# Designing a minibinder for [Ribosomal protein bS18]-alanine N-acetyltransferase

The target is [Ribosomal protein bS18]-alanine N-acetyltransferase from Pseudomonadota.

Target sequence: MVRKFSESESISRDGLTEQIRPMQPGDVPAVLSIERRSYHFPWSETIFRDCMRAGYFCRVLEREGIVRGYGIMSVGAGESHMLNLCVDPGYRREGCARKLLGLLIQQARVAGAESMYLEVRPSNIAAINLYNSIGFNEIHVRPDYYPAESGREDALVLGRDLTFFV

Starting binder sequence: MIELILDESKSSGNTKVYKTSDGKHEVTVTVKRYDDDDDDDDDDVLGRYYAEVDIDGKEYFLPLGYMSKKAAKALLKRVVTNLLSQ

A model of the two together, with the target as the first chain:
Amino acid sequence: MVRKFSESESISRDGLTEQIRPMQPGDVPAVLSIERRSYHFPWSETIFRDCMRAGYFCRVLEREGIVRGYGIMSVGAGESHMLNLCVDPGYRREGCARKLLGLLIQQARVAGAESMYLEVRPSNIAAINLYNSIGFNEIHVRPDYYPAESGREDALVLGRDLTFFV
Amino acid sequence: MIELILDESKSSGNTKVYKTSDGKHEVTVTVKRYDDDDDDDDDDVLGRYYAEVDIDGKEYFLPLGYMSKKAAKALLKRVVTNLLSQ
Repeated sequence: MVRKFSESESISRDGLTEQIRPMQPGDVPAVLSIERRSYHFPWSETIFRDCMRAGYFCRVLEREGIVRGYGIMSVGAGESHMLNLCVDPGYRREGCARKLLGLLIQQARVAGAESMYLEVRPSNIAAINLYNSIGFNEIHVRPDYYPAESGREDALVLGRDLTFFV
Repeated sequence: MIELILDESKSSGNTKVYKTSDGKHEVTVTVKRYDDDDDDDDDDVLGRYYAEVDIDGKEYFLPLGYMSKKAAKALLKRVVTNLLSQ
């Protein structure tokens, strides 16, 4: 039995082993630490655990055995929805979020999804640039959707067709 | 495979109660749109949906994503089936 829990493995430019694998219950403390440092309105522990129990695609990116990022995706009815994608702010390297998202796009295709959707704050320029660079386009704007420090911020809904990325 | 049998007498509005075909479980599901308590029954309404699921008194809170209400309901049936197989 070889690497039954690893779905990708590579060596970073710094020579460190990097892998993406299914999230385990034991990862939740590390995931929550990143979540709380990354978002003003973080997900609760319960949401992460329930997503795993419900059979969502829950993945962690780890480097040298330490969780540095994670992604949560649901797939059903020919669609996929990227619900949470995050890289540790203290470990931001260009390409980690791209690697997580790229793997999850492939898993969505294998699971039968023909499209992927996500929501993003317009103020999150780095995330928007990433999503645009891999084929996501704006399909909808939802006014005053996200809580913000001085009121609410719109949500951009981005979508991507998965059937033409052969 | 366990099927969900709707209990119409206990169901109302956005909350549906099911009994499993093996008679062992009761499942209560409520589908809601995030940041809006609109009672619109239109299956084509797009929004960010989540579900509150209760299986024999154990509660789950499950984000579903941005989709139509119809798609949210379809996804949720699959999700509940996965929870029951645990």

Every structure and outcome described here is a computational prediction, not a measurement.

## The binder's helix and strands

Q: Step 1 mutates the starting binder, the initial baseline, with p.Arg33Glu in strand 2 and p.Leu75Ala and p.Val79Lys in the helix. How does it fare?

A: It comes out behind in the prediction. Originally, Arg33 has no consistent partner, Leu75 brushes target Ser74, Val75 and Gly76, and Val79 grazes target Ala54 and Tyr56. The mutant cannot be placed reliably on the target. Shrinking one nonpolar helix residue and charging another may spoil that face, but no single mutation can be blamed.

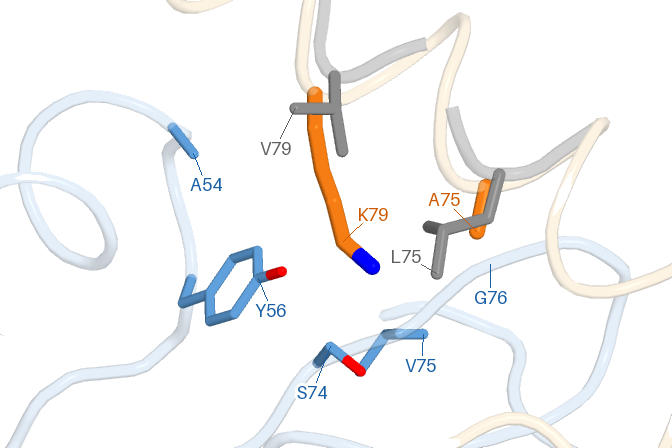
Binder p.Val79Lys and p.Leu75Ala, with old side chains gray and new ones orange, beside target Ala54, Tyr56, Ser74, Val75 and Gly76 in blue. Throughout, dashed lines are the polar contacts of just the one model drawn; the text counts only contacts that most of the models share.

Q: What does p.Arg48Lys, in binder strand 3, do in step 2?

A: The prediction puts it about level, so the baseline stays. Like arginine, lysine lies against target Glu119 and Tyr145 and forms a salt bridge with Glu119. Either long, positive side chain seems able to fill this role.

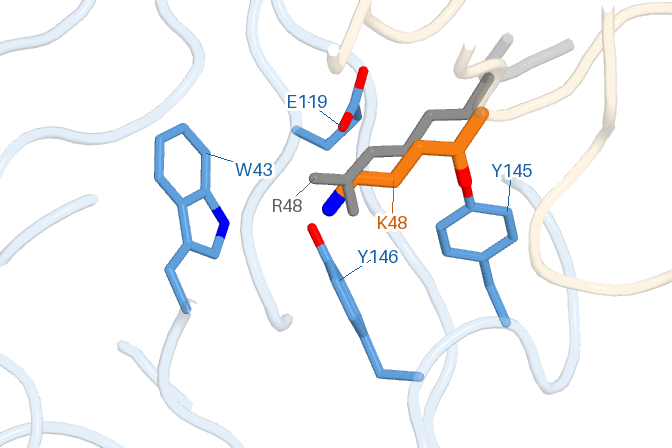
Binder p.Arg48Lys with target Trp43, Glu119, Tyr145 and Tyr146.

Q: Step 3 makes p.Leu83Ala in the binder's helix. What follows?

A: This design falls behind in the prediction. The leucine rests against target Arg53 and Ala54, whereas the alanine version has no dependable binding position. A lone methyl group is probably too short to preserve that packing.

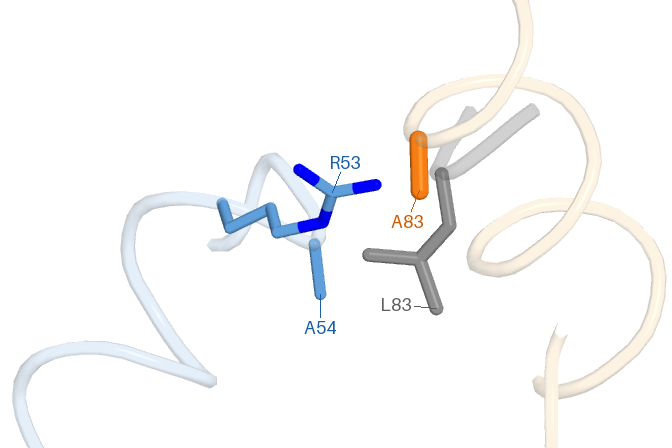
Binder p.Leu83Ala with target Arg53 and Ala54.

Q: How does p.Leu62Glu, in binder strand 4, fare in step 4?

A: It comes out far behind in the prediction. Leu62 sits against target Asp50 and Ala54, and with glutamate no convincing complex emerges. A negative charge would likely be repelled by Asp50 and poorly accommodated beside the nonpolar alanine.

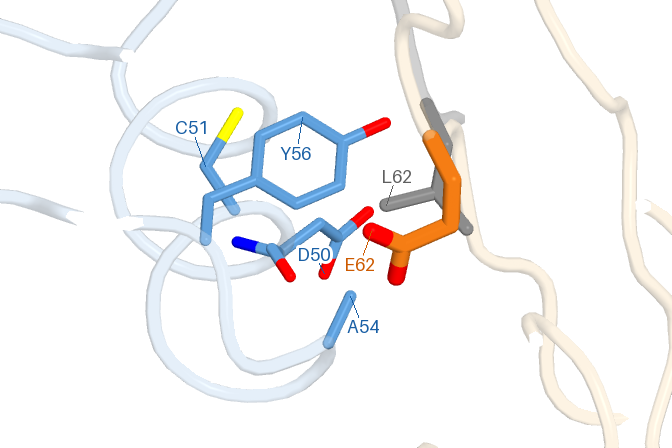
Binder p.Leu62Glu, overlaid on the baseline's pose, with target Asp50, Cys51, Ala54 and Tyr56.

## The acidic loop

Q: Step 5 introduces p.Asp35Trp into the binder's aspartate-rich loop. What is the result?

A: The two designs come out roughly even in the prediction, and Asp35 stays. Its salt bridge to target Arg142 gives way to tryptophan packing against target Tyr145, Tyr146 and Pro147, plus a backbone hydrogen bond to Arg152. Binder Tyr66 also meets target His140. The new contacts may simply offset the lost charge pair.

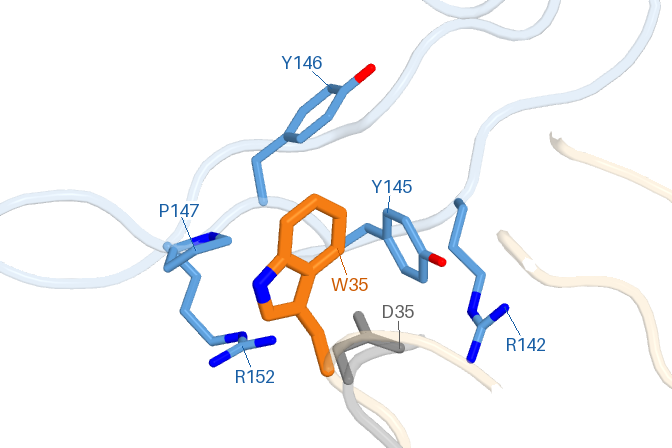
Binder p.Asp35Trp with target Arg142, Tyr145, Tyr146, Pro147 and Arg152.

## Around target Ala54 and Tyr56

Q: What happens with p.Asn82Leu, in the binder's helix, in step 6?

A: It finishes about level in the prediction and is not kept. Asn82 hydrogen-bonds to the backbone of target Ala54, while leucine only skims target Arg53, Ala54 and Gly55. Binder Tyr66 gains packing with target His140, and binder Arg78 loses its bond to the backbone of target Val75. The asparagine's hydrogen bond appears dispensable.

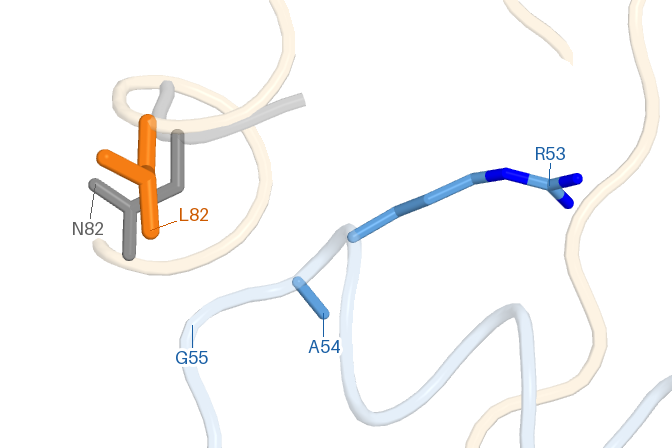
Binder p.Asn82Leu with target Arg53, Ala54 and Gly55.

Q: Step 7 combines p.Tyr60Asn in binder strand 4 with p.Leu75His and p.Leu83Ser in the helix. Where does it land?

A: Far behind the baseline in the prediction. Beforehand, Tyr60 lies against target Asp50, Leu75 lightly meets the target's Ser74 to Gly76 stretch, and Leu83 covers target Arg53 and Ala54. Afterwards, the binder's placement is uncertain. Polar replacements plausibly erode the packing, which fits step 3, though their separate effects are unknown.

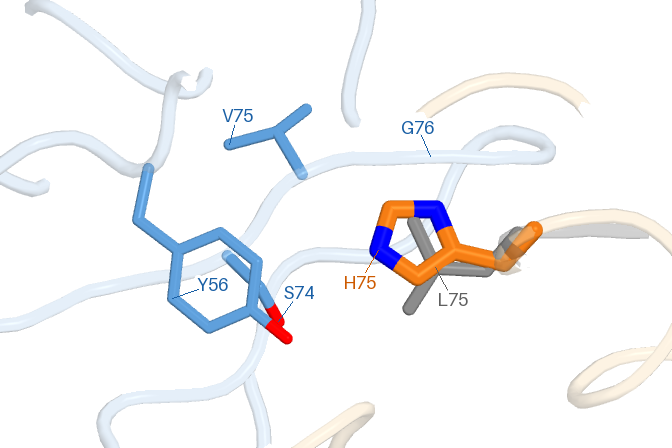
Binder p.Leu75His, overlaid on the baseline's pose, with target Tyr56, Ser74, Val75 and Gly76.

Q: What does step 8, p.Pro63Lys in binder strand 4, bring?

A: The mutant comes out behind in the prediction. Proline nestles among the target's Trp43, Ile47, Cys51 and Leu83. Lysine retains only the Trp43 contact and the backbone hydrogen bond to target Tyr56. New packing of binder Ala71 against target Glu79, and of binder Leu75 against Tyr56, does not compensate. This nonpolar pocket seems to prefer a compact ring to a flexible, charged chain.

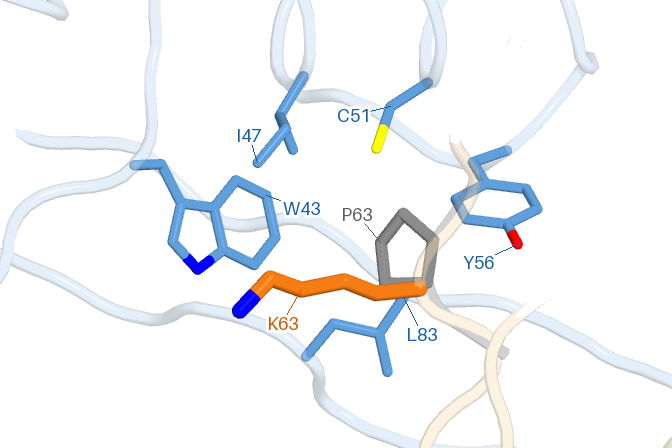
Binder p.Pro63Lys with target Trp43, Ile47, Cys51, Tyr56 and Leu83.

Q: Step 9 places p.Asn82Ile in the binder's helix. How does it compare?

A: It comes out ahead in the prediction and becomes the baseline. Isoleucine trades the hydrogen bond to the backbone of target Ala54 for packing against Ala54 and Gly55. Binder Tyr66 again reaches target His140, as it does without net benefit in steps 5 and 6. Since leucine is similarly nonpolar but brings no gain, isoleucine's shape, branched closer to the backbone, probably matters.

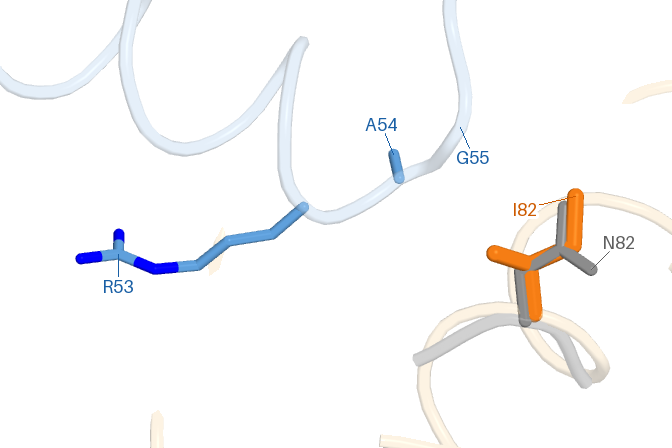
Binder p.Asn82Ile with target Arg53, Ala54 and Gly55.

## Along target Ser74 to Glu79

Q: What is the effect of p.Ala71Ser, in the binder's helix, in step 10?

A: The prediction puts it ahead, and Ser71 joins the baseline. Alanine hardly reaches target Glu79, but serine hydrogen-bonds to it, a plausible benefit of placing a small hydroxyl beside a carboxylate. Other shifts may contribute: binder Tyr34 gains packing against target Tyr145, and binder Arg33 no longer sits near the like-charged target Arg142. Binder Tyr66, however, loses a hydrogen bond to target His140.

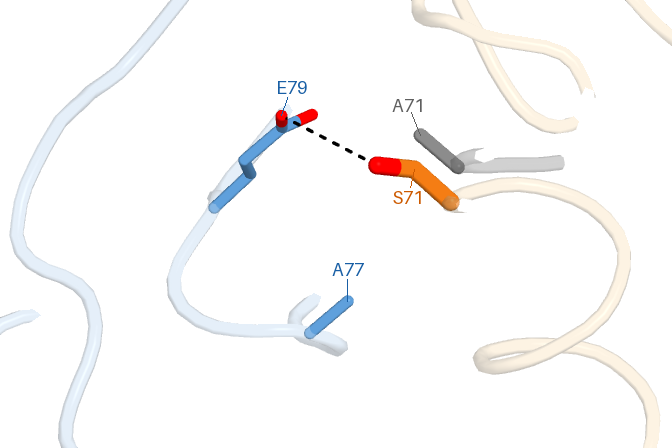
Binder p.Ala71Ser with target Ala77 and Glu79.

Q: Step 11 makes p.Leu75Ile in the same helix. What happens?

A: It comes out about even in the prediction, so Leu75 remains. Light contact with target Ser74, Val75 and Gly76 becomes firmer packing against Gly76, while binder Leu64 loses its backbone hydrogen bond to Ser74. Gain and loss may cancel.

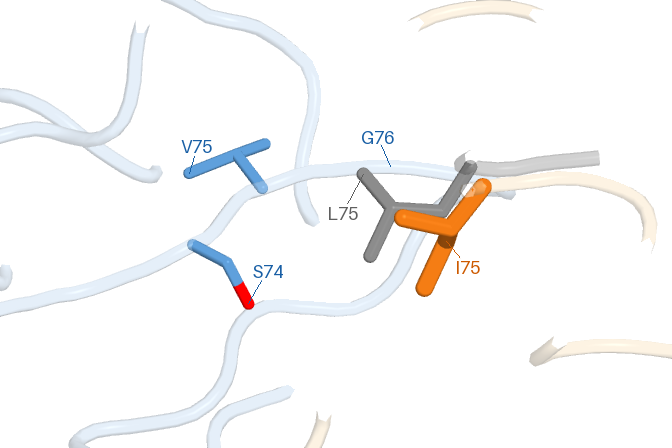
Binder p.Leu75Ile with target Ser74, Val75 and Gly76.

## Around target Glu119 and Arg142, and along the helix

Q: Step 12 joins p.Leu46His and p.Gly47Ala in binder strand 3 with p.Tyr66Glu in strand 4. How does this set fare?

A: It ends far behind in the prediction. Leu46 and Gly47 only graze target Arg142. Ala47 does likewise, while His46 makes a backbone hydrogen bond to it and lies against target Tyr117.

In the baseline, Tyr66 contacts target Glu119, His140, Arg142 and Val157. Glu66 keeps the Val157 contact and a backbone bond to target His81, hydrogen-bonds to His140 and forms a salt bridge with Arg142, but brings negative charge close to Glu119. Binder Pro63 also loses packing with target Tyr56. Repulsion and the missing aromatic ring may outweigh the new bonds, although no mutation is tested alone.

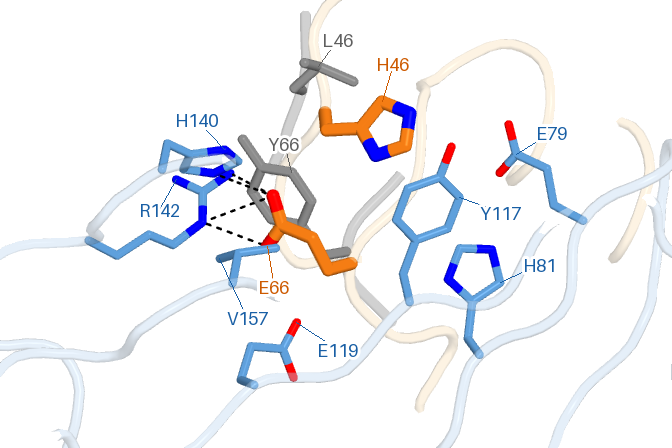
Binder p.Tyr66Glu and p.Leu46His with target residues including His81, Tyr117, Glu119, His140, Arg142 and Val157.

Q: What about step 13, with p.Arg48Phe and p.Tyr49Arg in binder strand 3 and p.Arg78Gln in the helix?

A: This combination comes out ahead in the prediction, and all three mutations enter the baseline. Phe48 gives up arginine's salt bridge to target Glu119 and hydrogen bond to target Tyr145, but still lies against both and extends to target Arg142, Ala155 and Val157. Position 49 has no lasting contact before or after. Gln78 hydrogen-bonds to the backbone of target Val75, which Arg78 only brushes in the preceding baseline.

Binder Leu62 gains contact with target Tyr56, and binder Leu64 loses its backbone bond to target Ser74. Binder Tyr66 switches its backbone bond from target His81 to Glu119, against which it stops packing. Broader packing by Phe48 could explain the gain, but the credit belongs to the set.

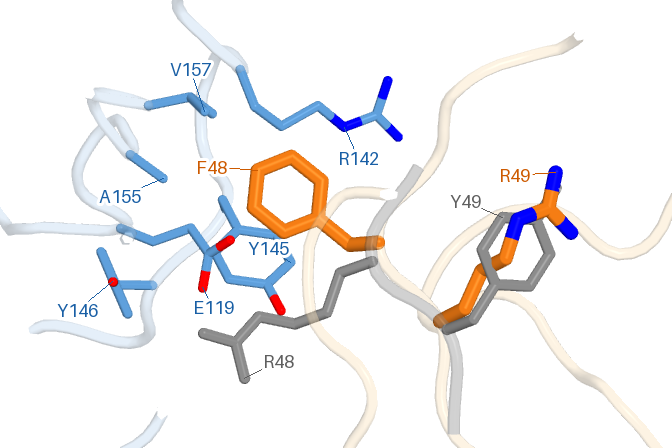
Binder p.Arg48Phe and p.Tyr49Arg with target Glu119, Arg142, Tyr145, Tyr146, Ala155 and Val157.

Q: Step 14 brings p.Asp35Ile in the binder's acidic loop, p.Val79Thr in its helix and p.Gln86Met at its tail. What results?

A: The design slips behind in the prediction. Ile35 loses the salt bridge to target Arg142 and finds no stable partner. Thr79 meets target Ala54 as valine does, and Met86 replaces a hydrogen bond to the backbone of target Arg53 with packing.

The binder also shifts: its Phe61 and Ser71 gain packing with target Thr46 and Glu79 respectively, its Tyr34 leaves target Tyr145, and its Phe48 leaves target Glu119 and Arg142. The lost polar links may help hold the baseline in position.

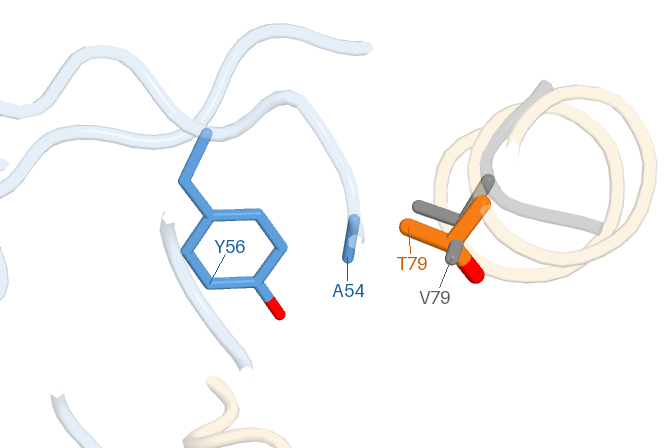
Binder p.Val79Thr with target Ala54 and Tyr56.

Q: How does step 15 fare, with p.Tyr34Leu in the binder's acidic loop, p.Leu46Met in strand 3 and p.Lys69Leu in the helix?

A: It moves ahead in the prediction, and all three are kept. Tyr34's packing against target Tyr145 gives way to a backbone hydrogen bond from Leu34 to target Arg142. Positions 46 and 69 make no persistent target contact in either design, and binder Leu83 loses contact with target Ala54. These contacts do not clearly explain the gain.

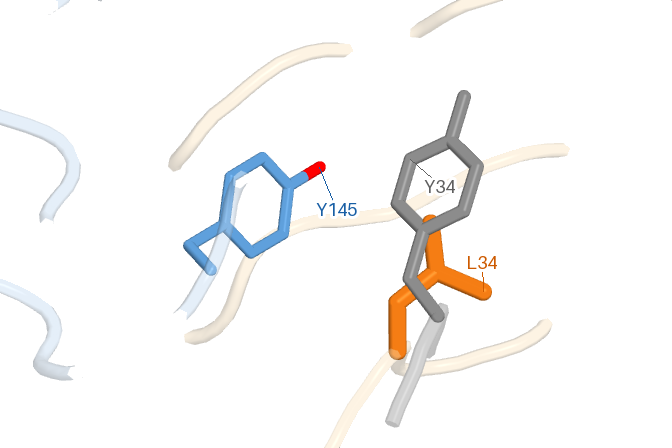
Binder p.Tyr34Leu with target Tyr145.

## The whole interface

The best design overall comes from step 15 and is far ahead of the start in the prediction, with a confidently modelled interface. It carries p.Tyr34Leu, p.Leu46Met, p.Arg48Phe, p.Tyr49Arg, p.Lys69Leu, p.Ala71Ser, p.Arg78Gln and p.Asn82Ile.

Final binder sequence: MIELILDESKSSGNTKVYKTSDGKHEVTVTVKRLDDDDDDDDDDVMGFRYAEVDIDGKEYFLPLGYMSLKSAKALLKQVVTILLSQ

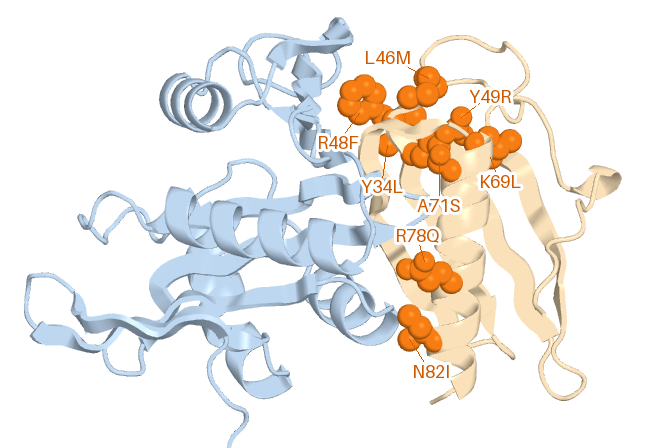
The final complex, with the target pale blue, the binder pale orange and side chains that differ from the start as orange spheres.

## What this target wants from a binder

The predictions favor nonpolar packing from binder strand 4 and the helix: Leu62 beside target Asp50 and Ala54, compact Pro63 against target Trp43, Ile47 and Cys51, Ile82 over target Ala54 and Gly55, and Leu83 against target Arg53. Shape appears to count, since leucine does not match isoleucine at binder position 82.

The favored design also sets aromatic Phe48 and Tyr66 near target Glu119 and Val157, though neither ring's contribution is isolated. Its polar links include Ser71 to target Glu79, supported by a single mutation, and, less certainly, Asp35 to target Arg142 and Gln78 and Gln86 to the target's backbone.

The predictions argue against glutamate at binder position 62, lysine at 63 and a short side chain at 83. On the weaker evidence of combined mutations, they also discourage negative charge beside target Glu119 and polar replacements at binder positions 75 and 79.